Interviewer: Which surface of the target, the flagellar protein FliL from Gammaproteobacteria, does this 64-residue minibinder cover?

The target sequence is: MKKSVLMLICLLLIGNPVWAEDPQGVDNLYVDLYPAFIVNYGGKGRLRFFKTDVTVHLNSEGSVDSVEDHLPFIRNNLVLLFSKQTEEALMTREGKEQLRQAALETVQAVLKSEVGNVTIDNLLFTSFIIQK

The starting binder is: SREVDLRNLRKAKQLIEDNVALFIAAVNAPEKSEQLERDIVTLGEVIKQLIQDYKDFAKAVAAK

This is the structural model for those sequences.
């Protein structure tokens, strides 16, 4: 290997200026709340179902562990929220967006209570299927 | 808070009991449509998930 090529390789390995500025990649910013939620909703005595995959976005205060260590609390609160939904609420895009916002606030409240800080800034339904 | 956690455990347990009652009623229905038979399968999946999430939550509450 020529000396000039070796010096260039060493400079790239030592300098990492671009990679040093991104301590968390895109994959580290999103946390999936596995497994998917399968929910009976619509009130007592009704057989209405939906299935959803939920993904949260970490803020600058957050880590994967802040979410995953508290997953049982998060999942319990989301199941309770989802089970209360009416059929009317889920029939419109507006109702689904209201549910998304309520789910975000629910998870943020759990994280504030359990971690002491709000560690996420967004929640996505990465899949949402109503099943009849 | 511990009071909130215990209330949520109670709500989660009630949710399981409500869905189990629906399951028993559906299984014992005298005539079952194809839709009701699919609903029984789906409801079984819901109940299994509710029970697992309840167990995980109860364990996490106890560890605090």
């Amino acid at each position: 290997m020529k000396k000039s090529v070796l010096m260039l390789i060493c400079l790239l390995l030592i300098g990492n200026p671009v990679w040093a500025e991104d301590p968390q990649g895109v994959d580290n910013l999103y946390v999936d709340l596995y497994p998917a939620f399968i929910v009976n909703y619509g009130g007592k005595g009704r057989l209405r179902f939906f299935k959803t995959d939920v993904t949260v976005h970490l803020n600058s205060e957050g880590s994967v562990d802040s979410v995953e260590d508290h997953l049982p609390f998060i999942r319990n609160n989301l199941v309770l929220l989802f089970s209360k939904q009416t059929e009317e609420a889920l029939m419109t895009r507006e109702g689904k967006e209201q549910l998304r916002q309520a789910a975000l606030e629910t998870v943020q409240a759990v994280l504030k209570s359990e971690v002491g800080n709000v560690t996420i800034d967004n929640l996505l339904f990465t899949s949402f299927i109503i099943q009849k | 808070s511990r009071e909130v956690d215990l209330r949520n455990l109670r709500k989660a347990k009630q949710l399981i009991e409500d869905n189990v009652a629906l399951f028993i009623a559906a299984v014992n229905a005298p005539e079952k449509s194809e839709q009701l038979e699919r609903d029984i399968v789906t409801l079984g999946e819901v109940i299994k998930q509710l029970i697992q999430d309840y167990k995980d939550f109860a364990k996490a509450v106890a560890a605090k």

Designer: Its two helices lie across a largely hydrophobic surface, formed by target strands carrying I38, N40 and F49, a loop carrying L47, and a helical stretch from P72 to K84. All structures and effects here come from comparing computed models of the interface, and none is measured.

Interviewer: What does D to N at position 39, in the binder's second helix, do?

Designer: It is predicted to destabilize the complex severely. D39 rests against target L47 and F49, whereas with asparagine the binder has no reliable placement. The two side chains are similar in size, so the carboxylate may matter, though its contacts don't show why.

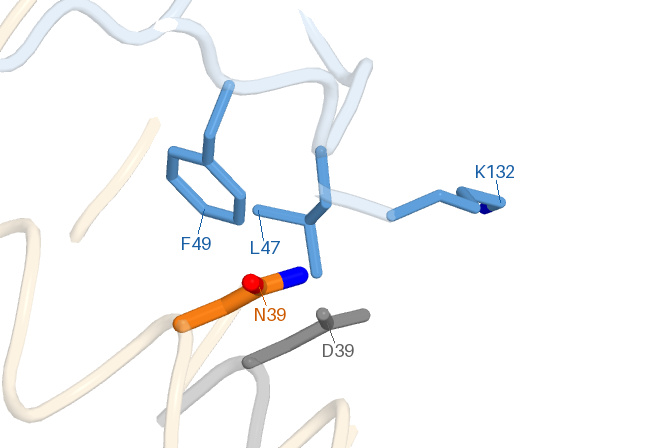
D to N at position 39 is overlaid on the earlier pose, with the old side chain gray, the new one orange, and target L47, F49 and K132 blue. These views use one predicted model apiece and draw its polar contacts as dashes; the text counts only contacts that most of the models share.

Interviewer: And K to I at position 11, in the first helix?

Designer: A large destabilization is predicted. K11 lies against target L80, near the similarly charged K84. Isoleucine removes that repulsion, but the binder adopts a different pose, with I11 meeting target P72, F73 and N76. That arrangement appears to fit less well.

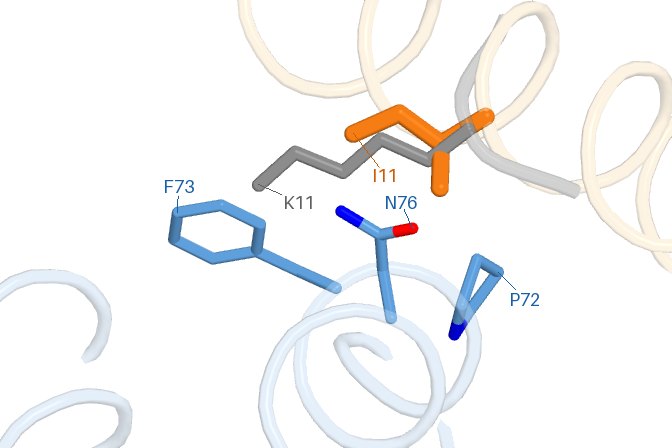
K to I at position 11 is shown by target P72, F73 and N76, with the old binder overlaid on the new pose.

Interviewer: What about E to L at position 45 with V to I at position 46, both in the second helix?

Designer: Together they are predicted to stabilize the complex, and both carry forward in the best design so far. I46 keeps valine's contacts with target I38 and F49 and also reaches V39 and N40. E45 only grazes target I38, and L45 has no lasting contact. Binder T42 loses its contact with target I38 and its hydrogen bond to Q131. Fuller coverage of the strand may outweigh those losses, but neither mutation can take the credit alone.

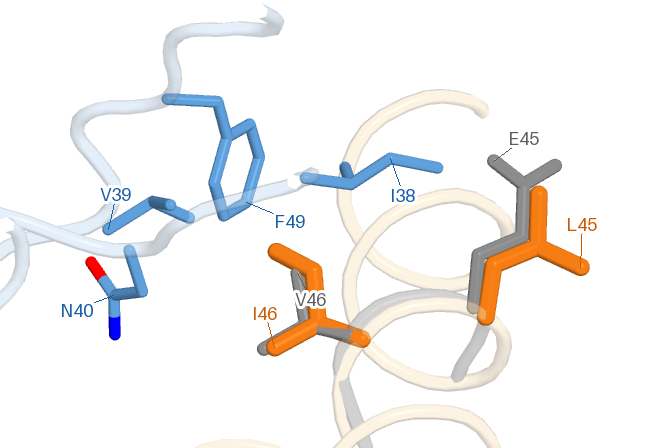
V to I at position 46 and E to L at position 45 appear with target I38, V39, N40 and F49.

Interviewer: On that helix, how do I to M at position 46 and F to Y at position 57 fare?

Designer: They are predicted to destabilize the complex relative to the best design so far. M46 touches the same strand residues, and Y57 still meets target F73 and N76, while binder K11 comes near the positive target K84. Methionine's flexibility or tyrosine's hydroxyl could be costly, but the contacts don't settle it.

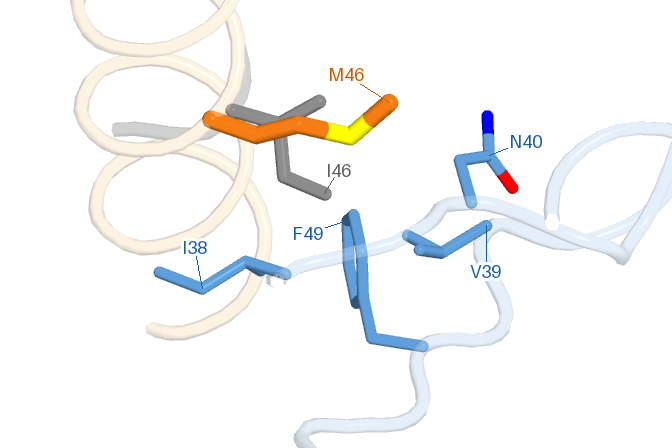
I to M at position 46 is shown against target I38, V39, N40 and F49.

Interviewer: What happens with Q to R at position 35, early in the second helix?

Designer: The complex is predicted to become less stable. Q35 just brushes target K132, while arginine forms a hydrogen bond to its backbone. Bringing a positive charge near a lysine may cost more than that bond returns.

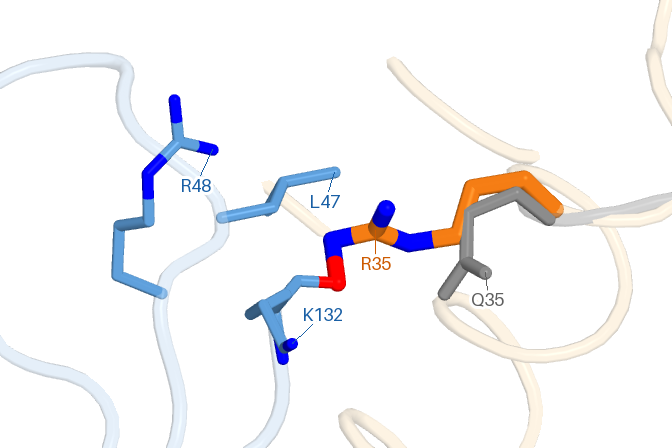
Q to R at position 35 appears with target L47, R48 and K132.

Interviewer: And L to I at position 43, further along that helix?

Designer: This mutation is predicted to destabilize the complex. Either side chain touches target F49, but binder D39 loses contact with target L47. Isoleucine branches closer to the backbone than leucine, which may disturb the neighbouring fit.

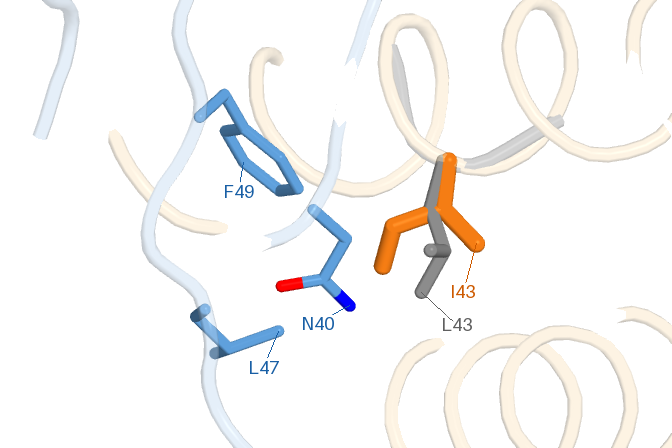
L to I at position 43 is shown beside target N40, L47 and F49.

Interviewer: Suppose L to I at position 43 comes with D to E at position 53, in the same helix?

Designer: Then the predicted destabilization is large. I43 touches target L47 and F49. E53 keeps the salt bridge to target R75 but no longer nestles against it, and binder N19 loses its hydrogen bond to target N40. Since I43 alone costs less, the longer glutamate seems to add to the damage.

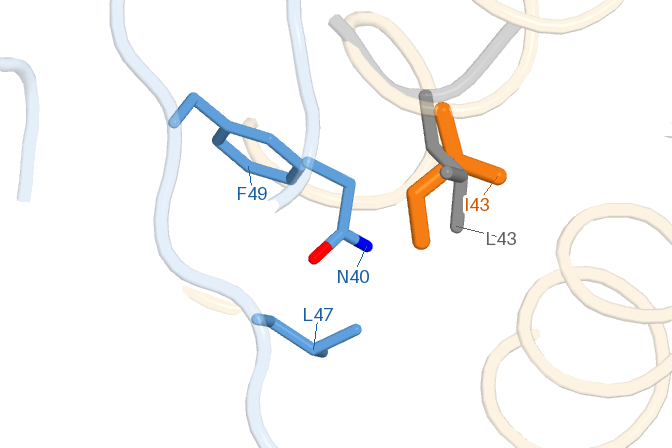
L to I at position 43 is drawn in this paired design with target N40, L47 and F49.

Interviewer: What does D to P at position 53 do?

Designer: It is predicted to destabilize the complex sharply. Proline touches target N76 and gives up R75. Binder L50 gains target V79, but binder A60 and V61 lose target P72 and F73, respectively. Proline lacks the backbone hydrogen that helices rely on, so it may distort this end of the binder.

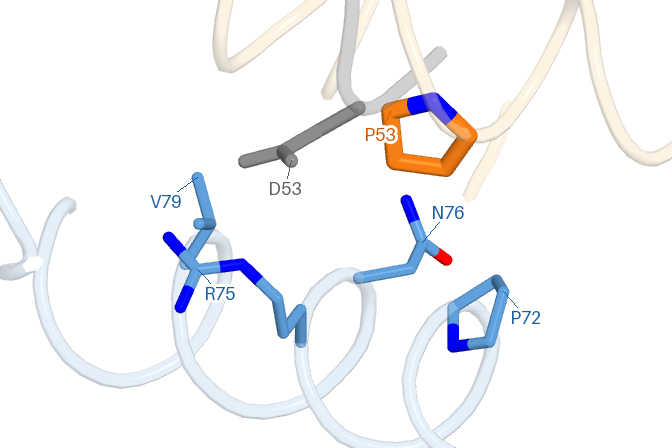
D to P at position 53 appears with target P72, R75, N76 and V79.

Interviewer: In the first helix, what about L to F at position 15 with L to Y at position 22?

Designer: The prediction is a less stable complex. F15 adds target V79 to the existing S83 contact, and Y22 stays against target L47 while hydrogen bonding to the backbone of G45 and L47. Binder T42 gains target L47 too, but binder D39 and L43 both lose target F49, and binder K11 nears target K84. The larger rings may lever the second helix out of place.

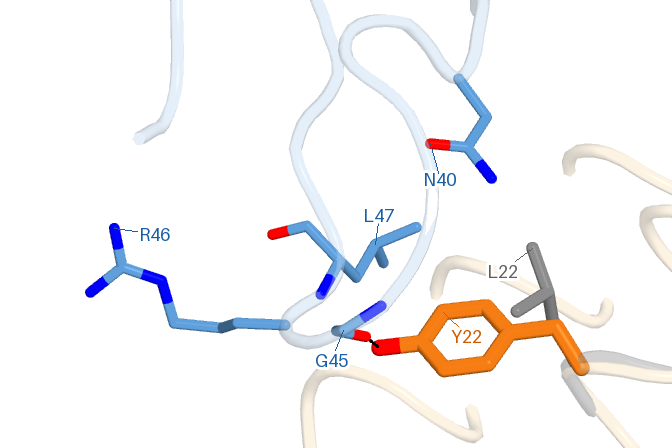
L to Y at position 22 is shown with target N40, G45, R46 and L47.

Interviewer: How does D to V at position 39 fare?

Designer: Strong destabilization of the complex is predicted. Where aspartate sits against target L47 and F49, the valine design has no dependable pose. Hydrophobic neighbours, it seems, don't guarantee that a hydrophobic replacement will suit.

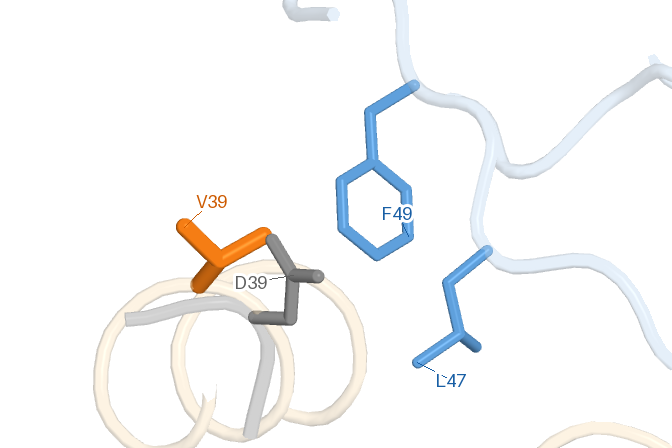
D to V at position 39 is overlaid on the earlier pose beside target L47 and F49.

Interviewer: And D to W at position 53 with A to R at position 60, late in the second helix?

Designer: The pair is predicted to destabilize the complex greatly. D53 pairs with target R75 and A60 tucks against target P72 and F73, but this design cannot be placed with confidence. Both replacements are much bulkier, so either might crowd the target's helix.

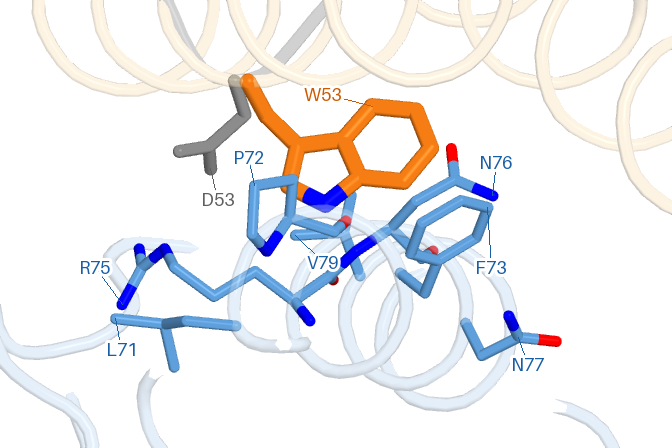
D to W at position 53 is overlaid on the earlier pose near target P72, F73, R75 and N76.

Interviewer: What about V to E at position 4, near the start of the first helix?

Designer: It is predicted to stabilize the complex, so E4 joins L45 and I46 in the best design so far. Neither valine nor glutamate makes persistent contact with the target, so the interface doesn't explain the gain. Glutamate may suit the binder itself, since negative charge is often favourable at a helix's beginning.

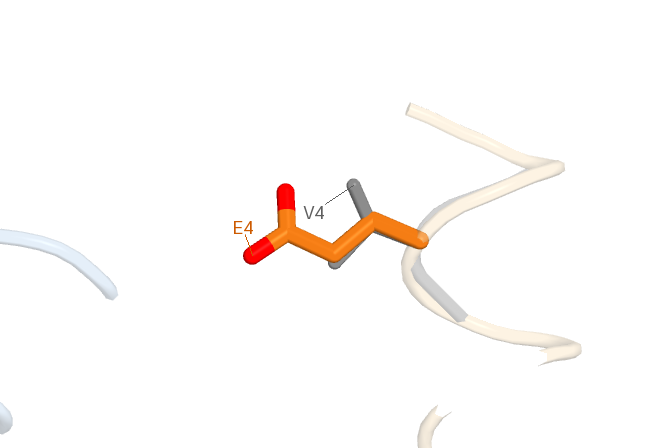
V to E at position 4 is shown with no target residue near enough to draw.

Interviewer: What follows from D to N at position 53?

Designer: Predicted stability is essentially unchanged, and D53 stays. Asparagine replaces the salt bridge and close contact with target R75 by a hydrogen bond. Set beside glutamate, proline and tryptophan, this suggests that a short polar side chain matters more here than charge.

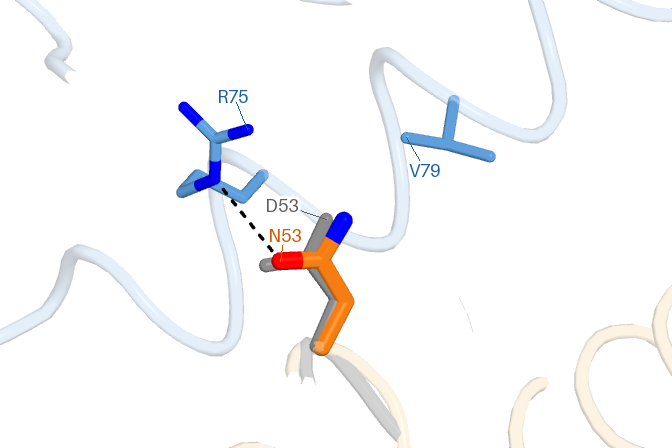
D to N at position 53 appears with target R75 and V79.

Interviewer: And L to A at position 22?

Designer: The complex is predicted to be about as stable, and the mutation isn't kept. Leucine leans on target L47, which alanine scarcely reaches, while binder L50 gains contact with target V79. Either the loop contact contributes little or the new one compensates.

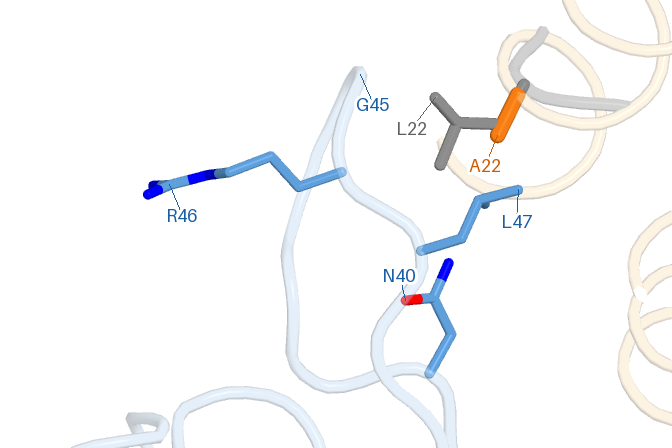
L to A at position 22 is drawn with target N40, G45, R46 and L47.

Interviewer: How about L to V at position 15 with Q to K at position 49, one in each helix?

Designer: That design is predicted to destabilize the complex. V15 still touches target S83. Q49 hydrogen bonds to the backbone of target A36 and I38, whereas lysine merely lies against I38, and binder I46 loses target N40. Glutamine's amide can both donate and accept hydrogen bonds, which plausibly suits a strand edge, though valine may share the blame.

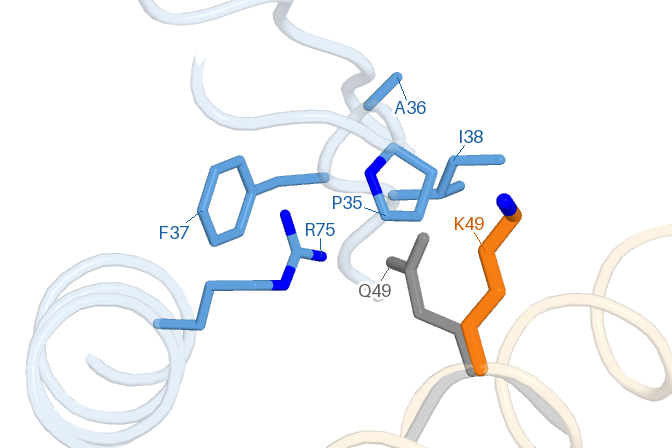
Q to K at position 49 is shown with target P35, A36, F37, I38 and R75.

Interviewer: What of D to V at position 56, in the second helix, with K to H at position 64, in the tail?

Designer: They are predicted to destabilize the complex substantially. V56 keeps the contact with target P72, which binder F57 now also touches. H64 stays against target F73 but trades lysine's salt bridge with target E114 for a hydrogen bond. The lost charge pair or valine's low preference for helices could be responsible.

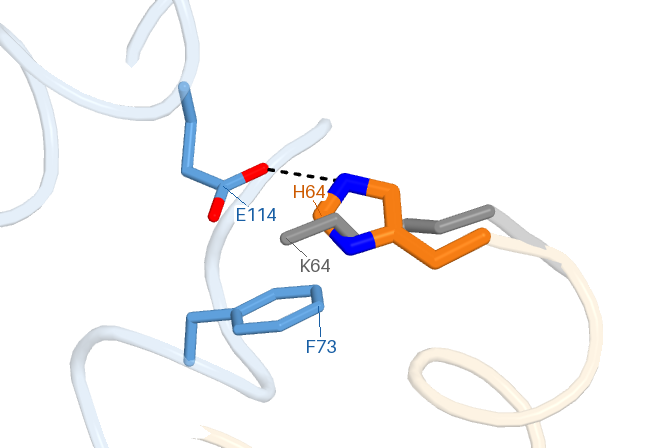
K to H at position 64 appears beside target F73 and E114.

Interviewer: And K to A at position 11 with I to V at position 46?

Designer: No appreciable change in stability is predicted, so the best design so far stands. A11 still touches target L80 and removes the like charge near K84, while V46 keeps target I38 and F49 but loses V39 and N40. A gain and a loss may cancel, or both mutations may matter little.

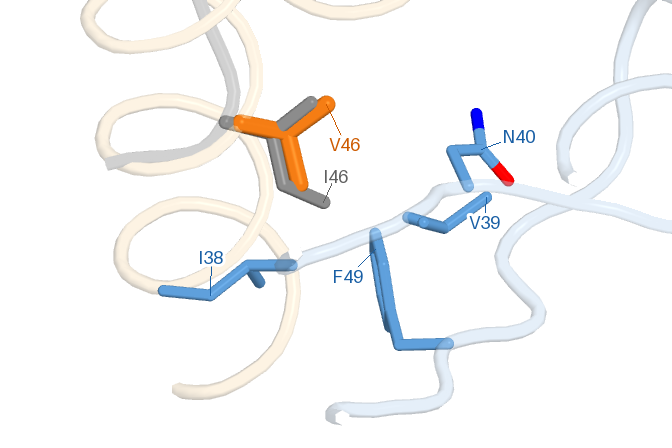
I to V at position 46 is shown against target I38, V39, N40 and F49.

Interviewer: What does L to Q at position 50, in the second helix, do?

Designer: It is predicted to destabilize the complex. Leucine only skims target V79, glutamine skims N40 and V79, and binder L15 gains target L80. Such faint contacts explain little, though a polar group may be unwelcome in a partly buried spot.

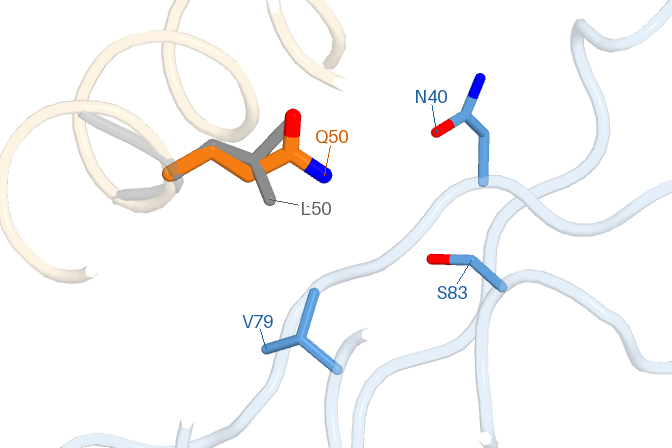
L to Q at position 50 appears with target N40, V79 and S83.

Interviewer: Which design is best overall?

Designer: The one with V to E at position 4, E to L at position 45 and V to I at position 46. Its complex is predicted to be far more stable than the starting one, and its interface is modelled with confidence.

Its sequence is: SREEDLRNLRKAKQLIEDNVALFIAAVNAPEKSEQLERDIVTLGLIIKQLIQDYKDFAKAVAAK

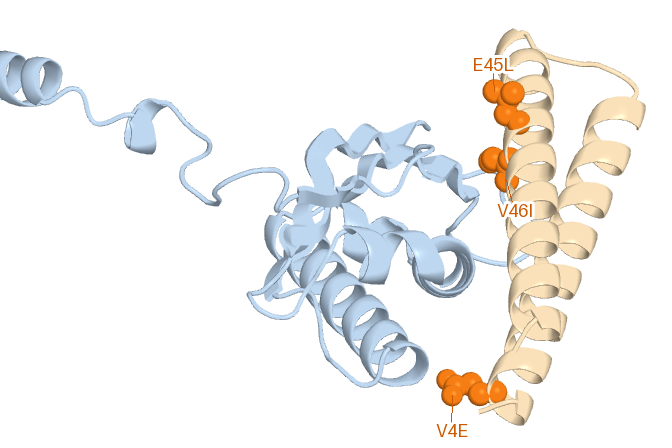
The whole final complex shows the target in pale blue and the binder in pale orange, with side chains that differ from the start as orange spheres.

Interviewer: So what does this target want from a binder?

Designer: The predictions favor a second helix that carries most of the interface. Over the target's strands, that means aspartate at binder position 39, leucine at 43, a branched hydrophobic residue such as isoleucine at 46, and glutamine at 49 to bond with the backbone. Along the target's helical surface, they favor leucine at 50 and a short polar residue, aspartate or asparagine, at 53 facing target R75. Binder D56, F57, A60 and K64 cover target P72 and F73, with K64 also pairing with target E114, although the evidence for these, as for 46 and 49, comes only from paired mutations.

In the first helix, the predictions favor glutamate at position 4, away from the interface, and tolerate alanine at 22. They argue against isoleucine at 11 or 43, arginine at 35, aromatic rings at 15 and 22 together, and proline or probably any longer side chain at 53. Above all, they favor preserving the fit around target F49 and R75 over adding hydrogen bonds at the rim.